Target, the HTH cro/C1-type domain-containing protein from Bacteria: MGEMKLGSRIRELREQMGLSQAQLASHAHVSQGYLCQLEREEVKNPSAAILLRLASSLYVDPHELLDAAGYTPVRSVSRKGGNNYEAKVDPDLLKFLADLSQEQQRYILLLLESMEQRLDTLPKR
Starting antibody Fv, heavy chain (VH) and light chain (VL), each numbered sequentially from its own first residue: VH: DVQLQESGPGLVKPSQSLSLTCTVTGYSLTIPVAHNWIRQFPGNKLEWMGYIVTEELLGYNPSLKSRISITRDTSKNQFFLQLNSVTTEDTATYYCAIKRNKTFYWGQGTLVTVSA VL: DIVLTQSPTIMSVSPGEKVTLTCSASSSISSDDLYWYQQKPGSSPKVWIYSASKLESGVPARFSGSGSGTSYSLTISSMEAEDAASYFCLQTYSEPLTFGGGTKLELK

Predicted structure:
């Protein structure tokens, strides 16, 4: 009732910027047909990656689109004691993240934290 | 209130560059909104020339792509049109405009005549 | 490029008559992306109708818009002197954004 559906929110933000579907789709690297379907609420489970690209092109906090799509953000977790940076991180992942804004990185971390149970089932090696 | 005002030379010689400034009042250019240049030829035909939101999000009419550049200076709250290698066919009234919530807000327009 | 065709270039209408202006697109567009502009001599164009059928604030109720696909129209139920102007359609469905050639509406 007070929450706008994802497609309607994307359309509203695009129109506030004065962009056509073609202009937004081109900048966000999605097809115009997919964006049209998304704005019409015809896409059931749009991927988080597409929503992050759209949020970047719409100059909005990714939380606005992720919430509308049903992704639940994980609250920040306070760290007790110092966690050292000695844990190794995949260098391809570091390069990918370095090209994102700090806000985008923060929301990727929230998404990863919400998926923490699945990560714990993966091999550590 | 939002106001847009075009300024620049009214006369340009063929083969030179046409440079116009749009000065915005009533909002900050840092707000992500498409800022457009549109021109109207003698005989009333209108042509969309291109737009800018940011240096990373802009686009041009393909008919002008090799000659046109649209830029902005957010510290002055201005955006700019440059059209290179003009001919007499570029004589027109030039408008800056924003589109927001399906509405265009237009400046008053400035006539640019291209003549030897 | 989507071509918008408005014909005739000039239309003369008596006061009180119904006026219908047409805009034909070379390929189908969304009605949400079809606009009508009014322009009087010496002034910049003003949005008159947006999304094919929705009146901009301050536009008299005698104006209406309709259409879909490739065929759109603007109607004035009863012509008044202040309605004499040039009317342009605009599509924002695909780049480049394109305008119709306009119809000059004159009072007889």
């Amino acid at each position: 009732m007070g929450e706008m559906k994802l497609g309607s929110r994307i359309r509203e933000l695009r129109e506030q910027m004065g962009l056509s579907q073609a202009q937004l789709a081109s900048h966000a690297h999605v097809s115009q047909g997919y964006l049209c379907q998304l704005e019409r609420e015809e896409v059931k489970n749009p991927s988080a990656a597409i929503l992050l690209r759209l949020a970047s092109s719409l100059y909005v906090d990714p939380h606005e689109l992720l919430d509308a799509a049903g992704y639940t953000p994980v609250r920040s977790v306070s760290r007790k004691g110092g966690n050292n940076y000695e844990a190794k991180v995949d260098p391809d992942l570091l390069k990918f993240l370095a090209d994102l804004s700090q806000e985008q990185q923060r929301y990727i971390l929230l998404l990863l934290e919400s998926m923490e149970q699945r990560l714990d089932t993966l091999p550590k090696r | 209130d939002v106001q847009l005002q075009e300024s620049g030379p009214g006369l340009v010689k063929p083969s030179q560059s046409l440079s116009l400034t749009c000065t915005v009042t009533g909002y900050s250019l840092t707000i992500p909104v498409a800022h457009n240049w549109i021109r109207q030829f003698p005989g009333n035909k209108l042509e969309w020339m291109g737009y800018i939101v940011t240096e990373e999000l802009l686009g041009y009419n393909p008919s002008l792509k090799s000659r046109i550049s649209i830029t902005r200076d957010t510290s002055k709250n201005q955006f700019f049109l440059q059209l290179n290698s003009v001919t007499t066919e570029d004589t027109a009234t030039y408008y800056c405009a924003i589109k927001r919530n399906k509405t265009f807000y237009w400046g008053q327009g400035t006539l640019v005549t291209v003549s030897a | 490029d989507i071509v918008l065709t408005q014909s005739p270039t000039i239309m003369s209408v008596s006061p009180g008559e119904k006026v219908t202006l047409t805009c034909s697109a070379s390929s189908s567009i969304s009605s949400d992306d079809l606009y009508w502009y009014q322009q009087k001599p010496g002034s910049s164009p003003k949005v008159w109708i947006y999304s094919a059928s929705k009146l901009e604030s301050g536009v008299p109720a005698r104006f209406s818009g309709s259409g879909s696909g490739t065929s759109y129209s603007l109607t004035i139920s009863s012509m008044e002197a202040e309605d004499a102007a040039s009317y342009f359609c605009l599509q924002t469905y695909s780049e480049p954004l394109t305008f119709g050639g306009g119809t000059k509406l004159e009072l007889k």
Nobody has measured binding here: the structures and the effects described below are all computed by a structure prediction model.

The first candidate carries one light-chain mutation, D32->W, in CDR-L1. Measured against the baseline, which for now is the starting design, it is predicted to be harmful. In the baseline, light D32 forms a salt bridge with target R11. The new W32 packs against R11 instead, and elsewhere heavy N101 loses its packing on target Q16. A likely reason is charge: tryptophan is neutral and cannot replace the attraction between aspartate and arginine. The baseline keeps D32.

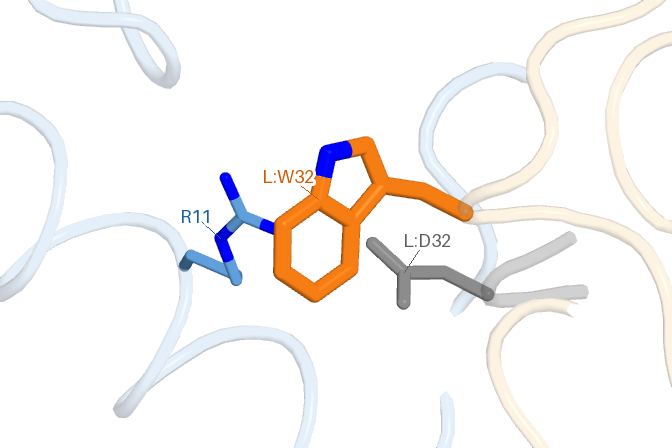
Light D32->W beside target R11, with the old side chain in gray, the new one in orange and the target residue in blue. Throughout, dashed lines are the polar contacts of just the one model drawn; the text follows the consensus of the predictions, so the two can differ.

Another candidate pairs heavy N101->R, in CDR-H3, with light E95->H, in CDR-L3. Together they are predicted to be strongly damaging. Heavy N101 starts with a backbone-to-backbone hydrogen bond to target E15 and packing on target Q16; R101 holds no lasting contact with the target. Light E95 starts with a hydrogen bond to target Q23 and packing on it, while H95 only grazes target A22. Losing contacts at both positions probably explains the drop, but the pair does not show which loss matters more. Neither mutation is carried forward.

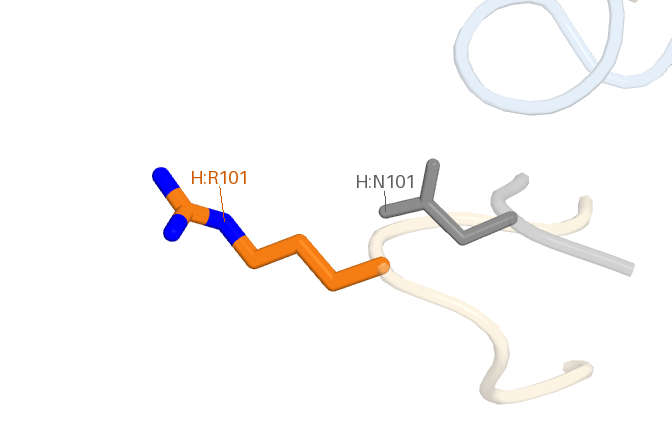
Heavy N101->R, with the old binder laid onto the new pose; no target residue lies close enough to be drawn.

Next come two heavy-chain mutations, A34->S in CDR-H1 and N101->G in CDR-H3. The combination is computed to be unfavorable. S34 keeps the backbone-to-backbone hydrogen bond that A34 makes with target M17, and adds packing on target G18. G101 keeps the backbone bond to target E15 but no longer packs on Q16. Glycine has no side chain to offer Q16, which may be the cost here, though the two mutations are not separated. The baseline retains A34 and N101.

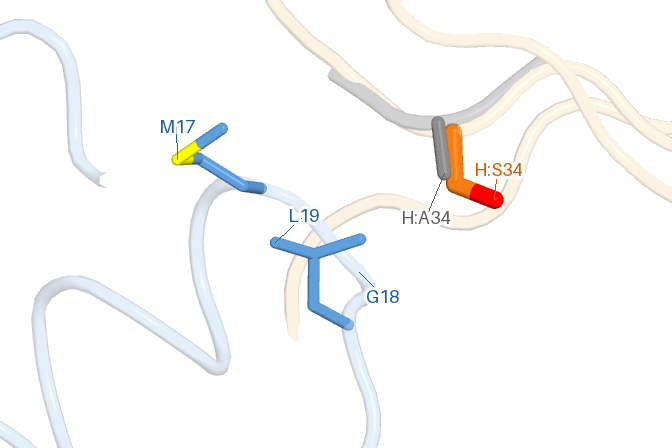
Heavy A34->S near target M17, G18 and L19.

Heavy A34->L tests the same CDR-H1 position on its own, and it is predicted to be severely harmful. A34 is a small residue whose backbone bonds to the backbone of target M17. With L34, the model no longer settles on a trustworthy arrangement of the two proteins, so the new contacts cannot be read. Size is the plausible culprit: leucine is much bulkier than alanine at a point where the backbones meet closely. A34 stays in the baseline.

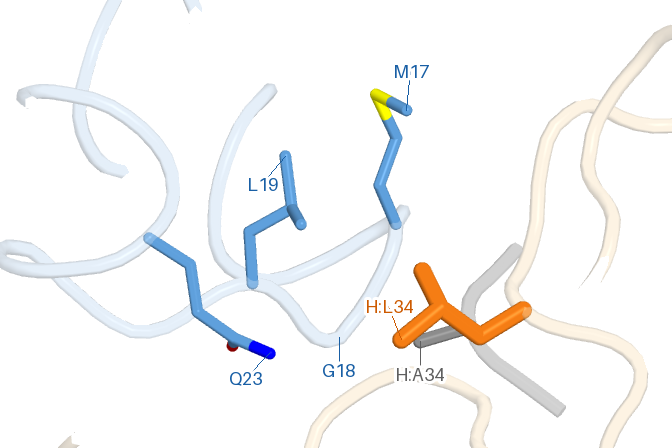
Heavy A34->L near target M17, G18, L19 and Q23.

In CDR-H2, heavy T54->L is also predicted to be highly damaging. T54 makes a hydrogen bond to target Y59 and packs on it. Once leucine takes its place, the model again fails to commit to a binding arrangement. The change in polarity is a reasonable explanation, since leucine's side chain cannot form the hydrogen bond that threonine's can. T54 remains.

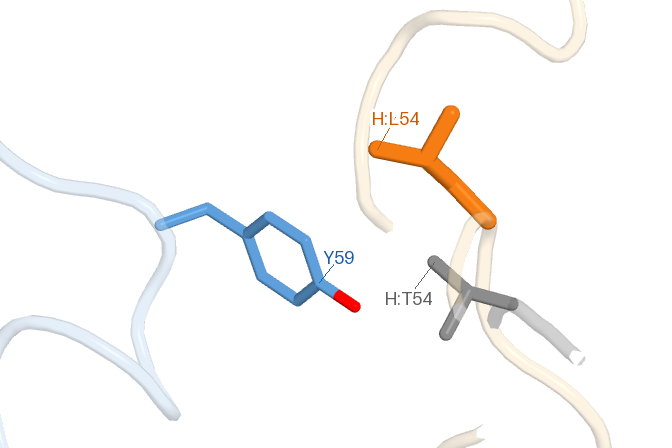
Heavy T54->L near target Y59.

Light D32->L returns to CDR-L1, where it is computed to be unfavorable. The salt bridge from D32 to target R11 disappears, and L32 finds no lasting contact in its place. As with tryptophan at this position, the missing negative charge is the likely reason: leucine is neutral and has nothing to pair with arginine. The baseline still carries D32.

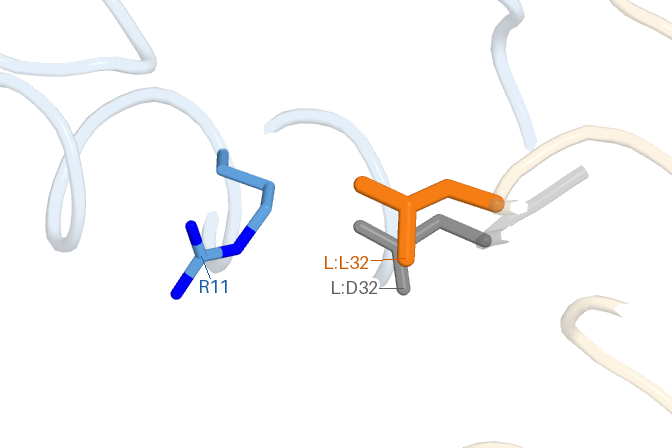
Light D32->L beside target R11.

Two neighbors in CDR-H3 change together in the candidate with heavy R100->H and K102->D, and the pair is predicted to be harmless, leaving the design about level with the baseline. R100 hardly meets the target, whereas the side chain of H100 hydrogen-bonds to the backbone of target Q16 and packs on that residue. K102 gives up both its salt bridge with target E15 and its packing there, and D102 places a negative charge near the negative E15. The new Q16 contacts may offset that repulsion, but the pair cannot prove it. With no gain, the baseline is unchanged.

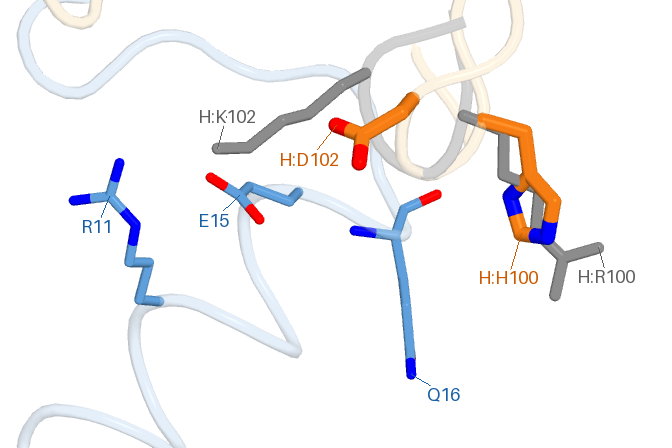
Heavy R100->H and K102->D near target R11, E15 and Q16.

A different pair joins heavy A34->S in CDR-H1 to heavy L57->F in CDR-H2. It is predicted to be advantageous. S34 again keeps the backbone bond to target M17 and packs on G18. L57 packs only on target H27, while F57 reaches L19, H27, S57 and Y59. Heavy V33 also begins to pack on M17. Phenylalanine's larger, aromatic side chain probably covers more of the target, although the share owed to each mutation is unknown. Both S34 and F57 enter the baseline.

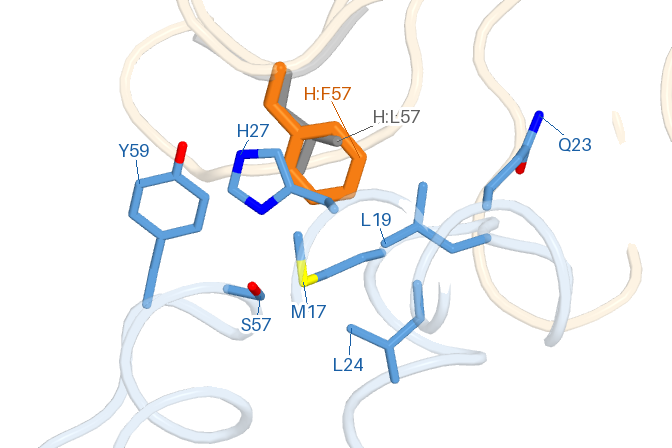
Heavy L57->F among target residues including L19, H27, S57 and Y59.

On this new baseline, heavy K102->R in CDR-H3 is combined with light E95->H in CDR-L3, a pairing predicted to be harmful. R102 preserves the salt bridge with target E15 but loses the packing on it, and sits near the positively charged R11. H95 once more just brushes A22, giving up the hydrogen bond and packing that E95 has with Q23. The weakened light-chain contact is a plausible cause, yet R102 could contribute too. K102 and E95 are kept.

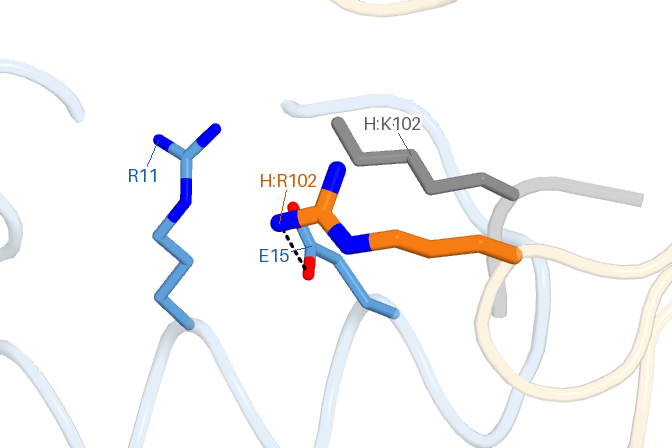
Heavy K102->R near target R11 and E15.

Heavy H35->K, in CDR-H1, and K99->R, in CDR-H3, make up another candidate, and this one is computed to be favorable. The contacts do not say why. Position 35 has no lasting contact with the target before or after, and R99 packs on target G18 just as K99 does. Both replacements are carried forward, so the baseline now holds K35 and R99 alongside S34 and F57.

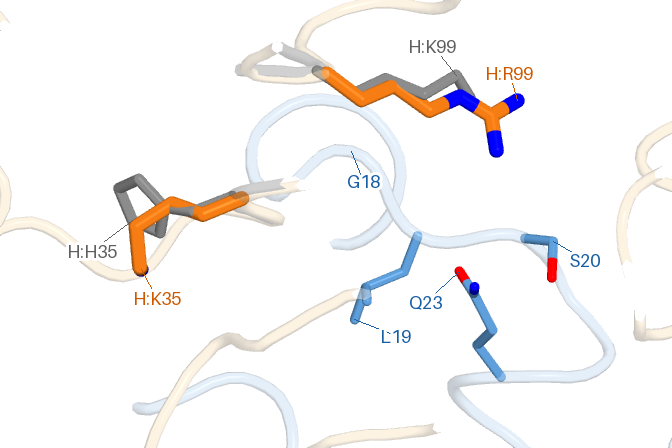
Heavy K99->R and H35->K near target G18, L19, S20 and Q23.

Light P96->V, a single mutation in CDR-L3, is predicted to be helpful. Neither P96 nor V96 has a lasting contact with the target; what shifts is the neighboring E95. It exchanges its earlier hydrogen bond to target Q23 for one made by its own backbone, and gains a hydrogen bond to S26 and packing on A22. The benefit may therefore be indirect, acting through E95, though the contacts do not show how valine brings it about. V96 joins the baseline.

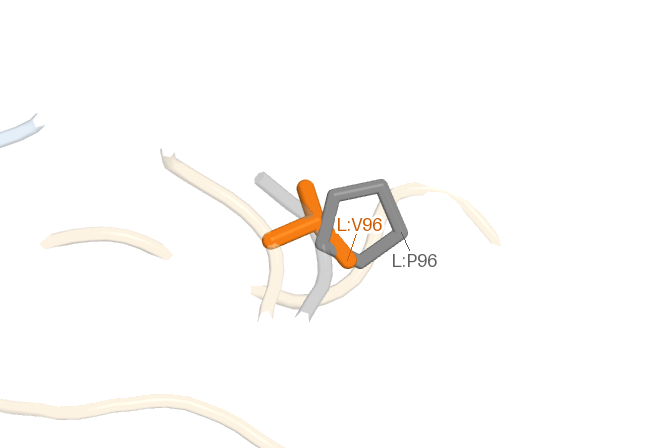
Light P96->V, with the old binder laid onto the new pose; no target residue lies close enough to be drawn.

Light E95->L then alters that neighbor directly, and is predicted to be tolerated, with the design staying about level. L95 loses the backbone hydrogen bond to target Q23 and the hydrogen bond to S26, but still packs on A22, Q23 and S26. Leucine's nonpolar side chain may make up in packing what it lacks in polarity. The baseline keeps E95.

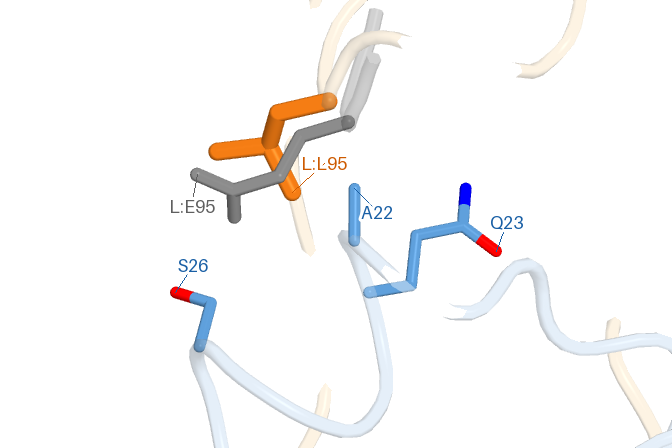
Light E95->L near target A22, Q23 and S26.

The same light-chain position appears in a candidate with heavy E56->N, in CDR-H2, and light E95->Q. The two are computed to be neutral overall. N56 bonds to target H27 through its backbone, exactly as E56 does. Q95 retains packing on A22 and Q23 and the backbone bond to Q23, while its contacts with S26 are gone. Glutamine is close to glutamate in size but uncharged, so a negative charge at 95 does not appear essential. E56 and E95 stay.

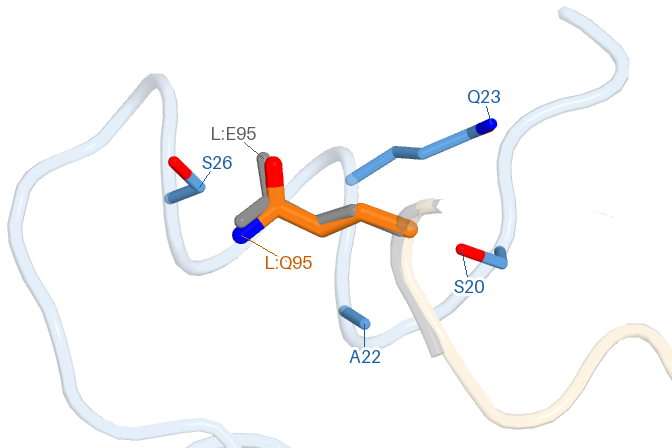
Light E95->Q near target S20, A22, Q23 and S26.

Heavy P32->H, in CDR-H1, and heavy T54->S, in CDR-H2, form a candidate predicted to be harmless, about equal to the baseline. H32 packs on target Y59 as P32 does. S54 preserves the hydrogen bond to Y59 but not the packing, and the light D32 salt bridge to R11, absent from the current baseline, reappears. Serine shares threonine's hydroxyl group, which probably helps position 54 accept the change. P32 and T54 are retained.

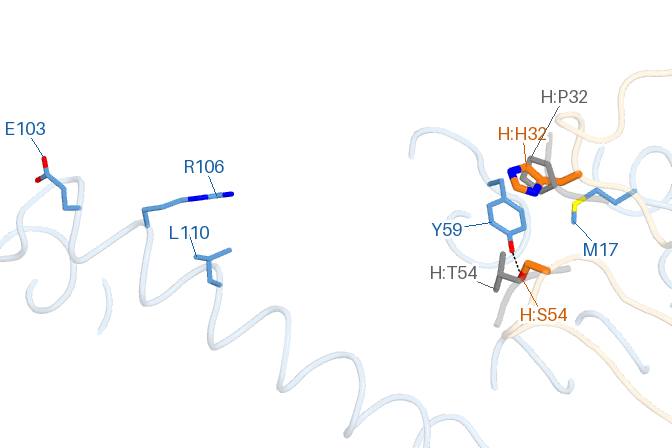
Heavy P32->H and T54->S, with target residues including M17 and Y59.

The overall best is thus the baseline with heavy A34->S, H35->K, L57->F and K99->R and light P96->V. It is predicted to be far better than the starting design, and the model is confident in its interface.

Final design, heavy chain then light chain: VH: DVQLQESGPGLVKPSQSLSLTCTVTGYSLTIPVSKNWIRQFPGNKLEWMGYIVTEEFLGYNPSLKSRISITRDTSKNQFFLQLNSVTTEDTATYYCAIRRNKTFYWGQGTLVTVSA VL: DIVLTQSPTIMSVSPGEKVTLTCSASSSISSDDLYWYQQKPGSSPKVWIYSASKLESGVPARFSGSGSGTSYSLTISSMEAEDAASYFCLQTYSEVLTFGGGTKLELK

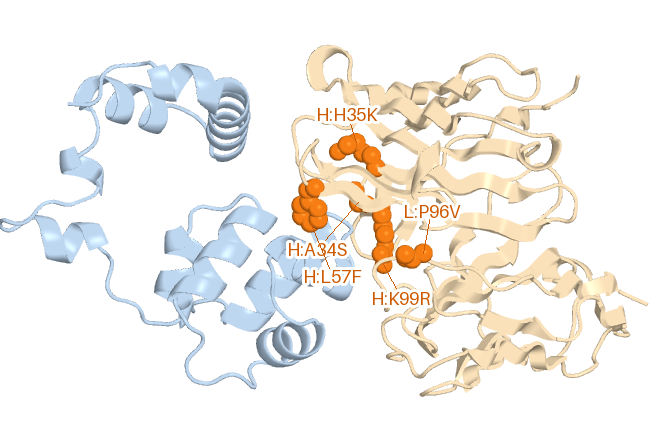
The whole modelled complex, target in pale blue and binder in pale orange, with the side chains that differ from the start shown as orange spheres.

What do the predictions favor in a binder for this target? On the heavy chain, they favor a small residue at 34, where the backbone meets target M17: serine appears in the best design, while leucine is strongly damaging. Position 54 wants a hydroxyl group for target Y59; threonine is kept, serine is tolerated alongside P32->H, and leucine is to be avoided. At 57, a broad aromatic side chain looks useful against L19 and H27, though phenylalanine was only modelled together with A34->S.

In CDR-H3, N101 is the safest choice beside target E15, since arginine and glycine there both belong to harmful pairs. K102 supplies a positive charge for E15, but the tolerated pair containing aspartate suggests this is not indispensable. R99 packs on G18, and its own contribution remains unresolved.

On the light chain, position 95 needs a side chain that packs on target A22 and Q23. Glutamate, leucine and glutamine all manage this; histidine does not, and both pairs containing it are harmful. An acidic residue at 32 suits R11, and neutral tryptophan and leucine are each harmful there, although those two were judged on the starting design and the final model no longer shows the salt bridge. Heavy Y51, packing on L19 and Q23, and light Y93, bonding through its backbone to Q32, complete the interface and were never varied, so their side-chain needs remain untested.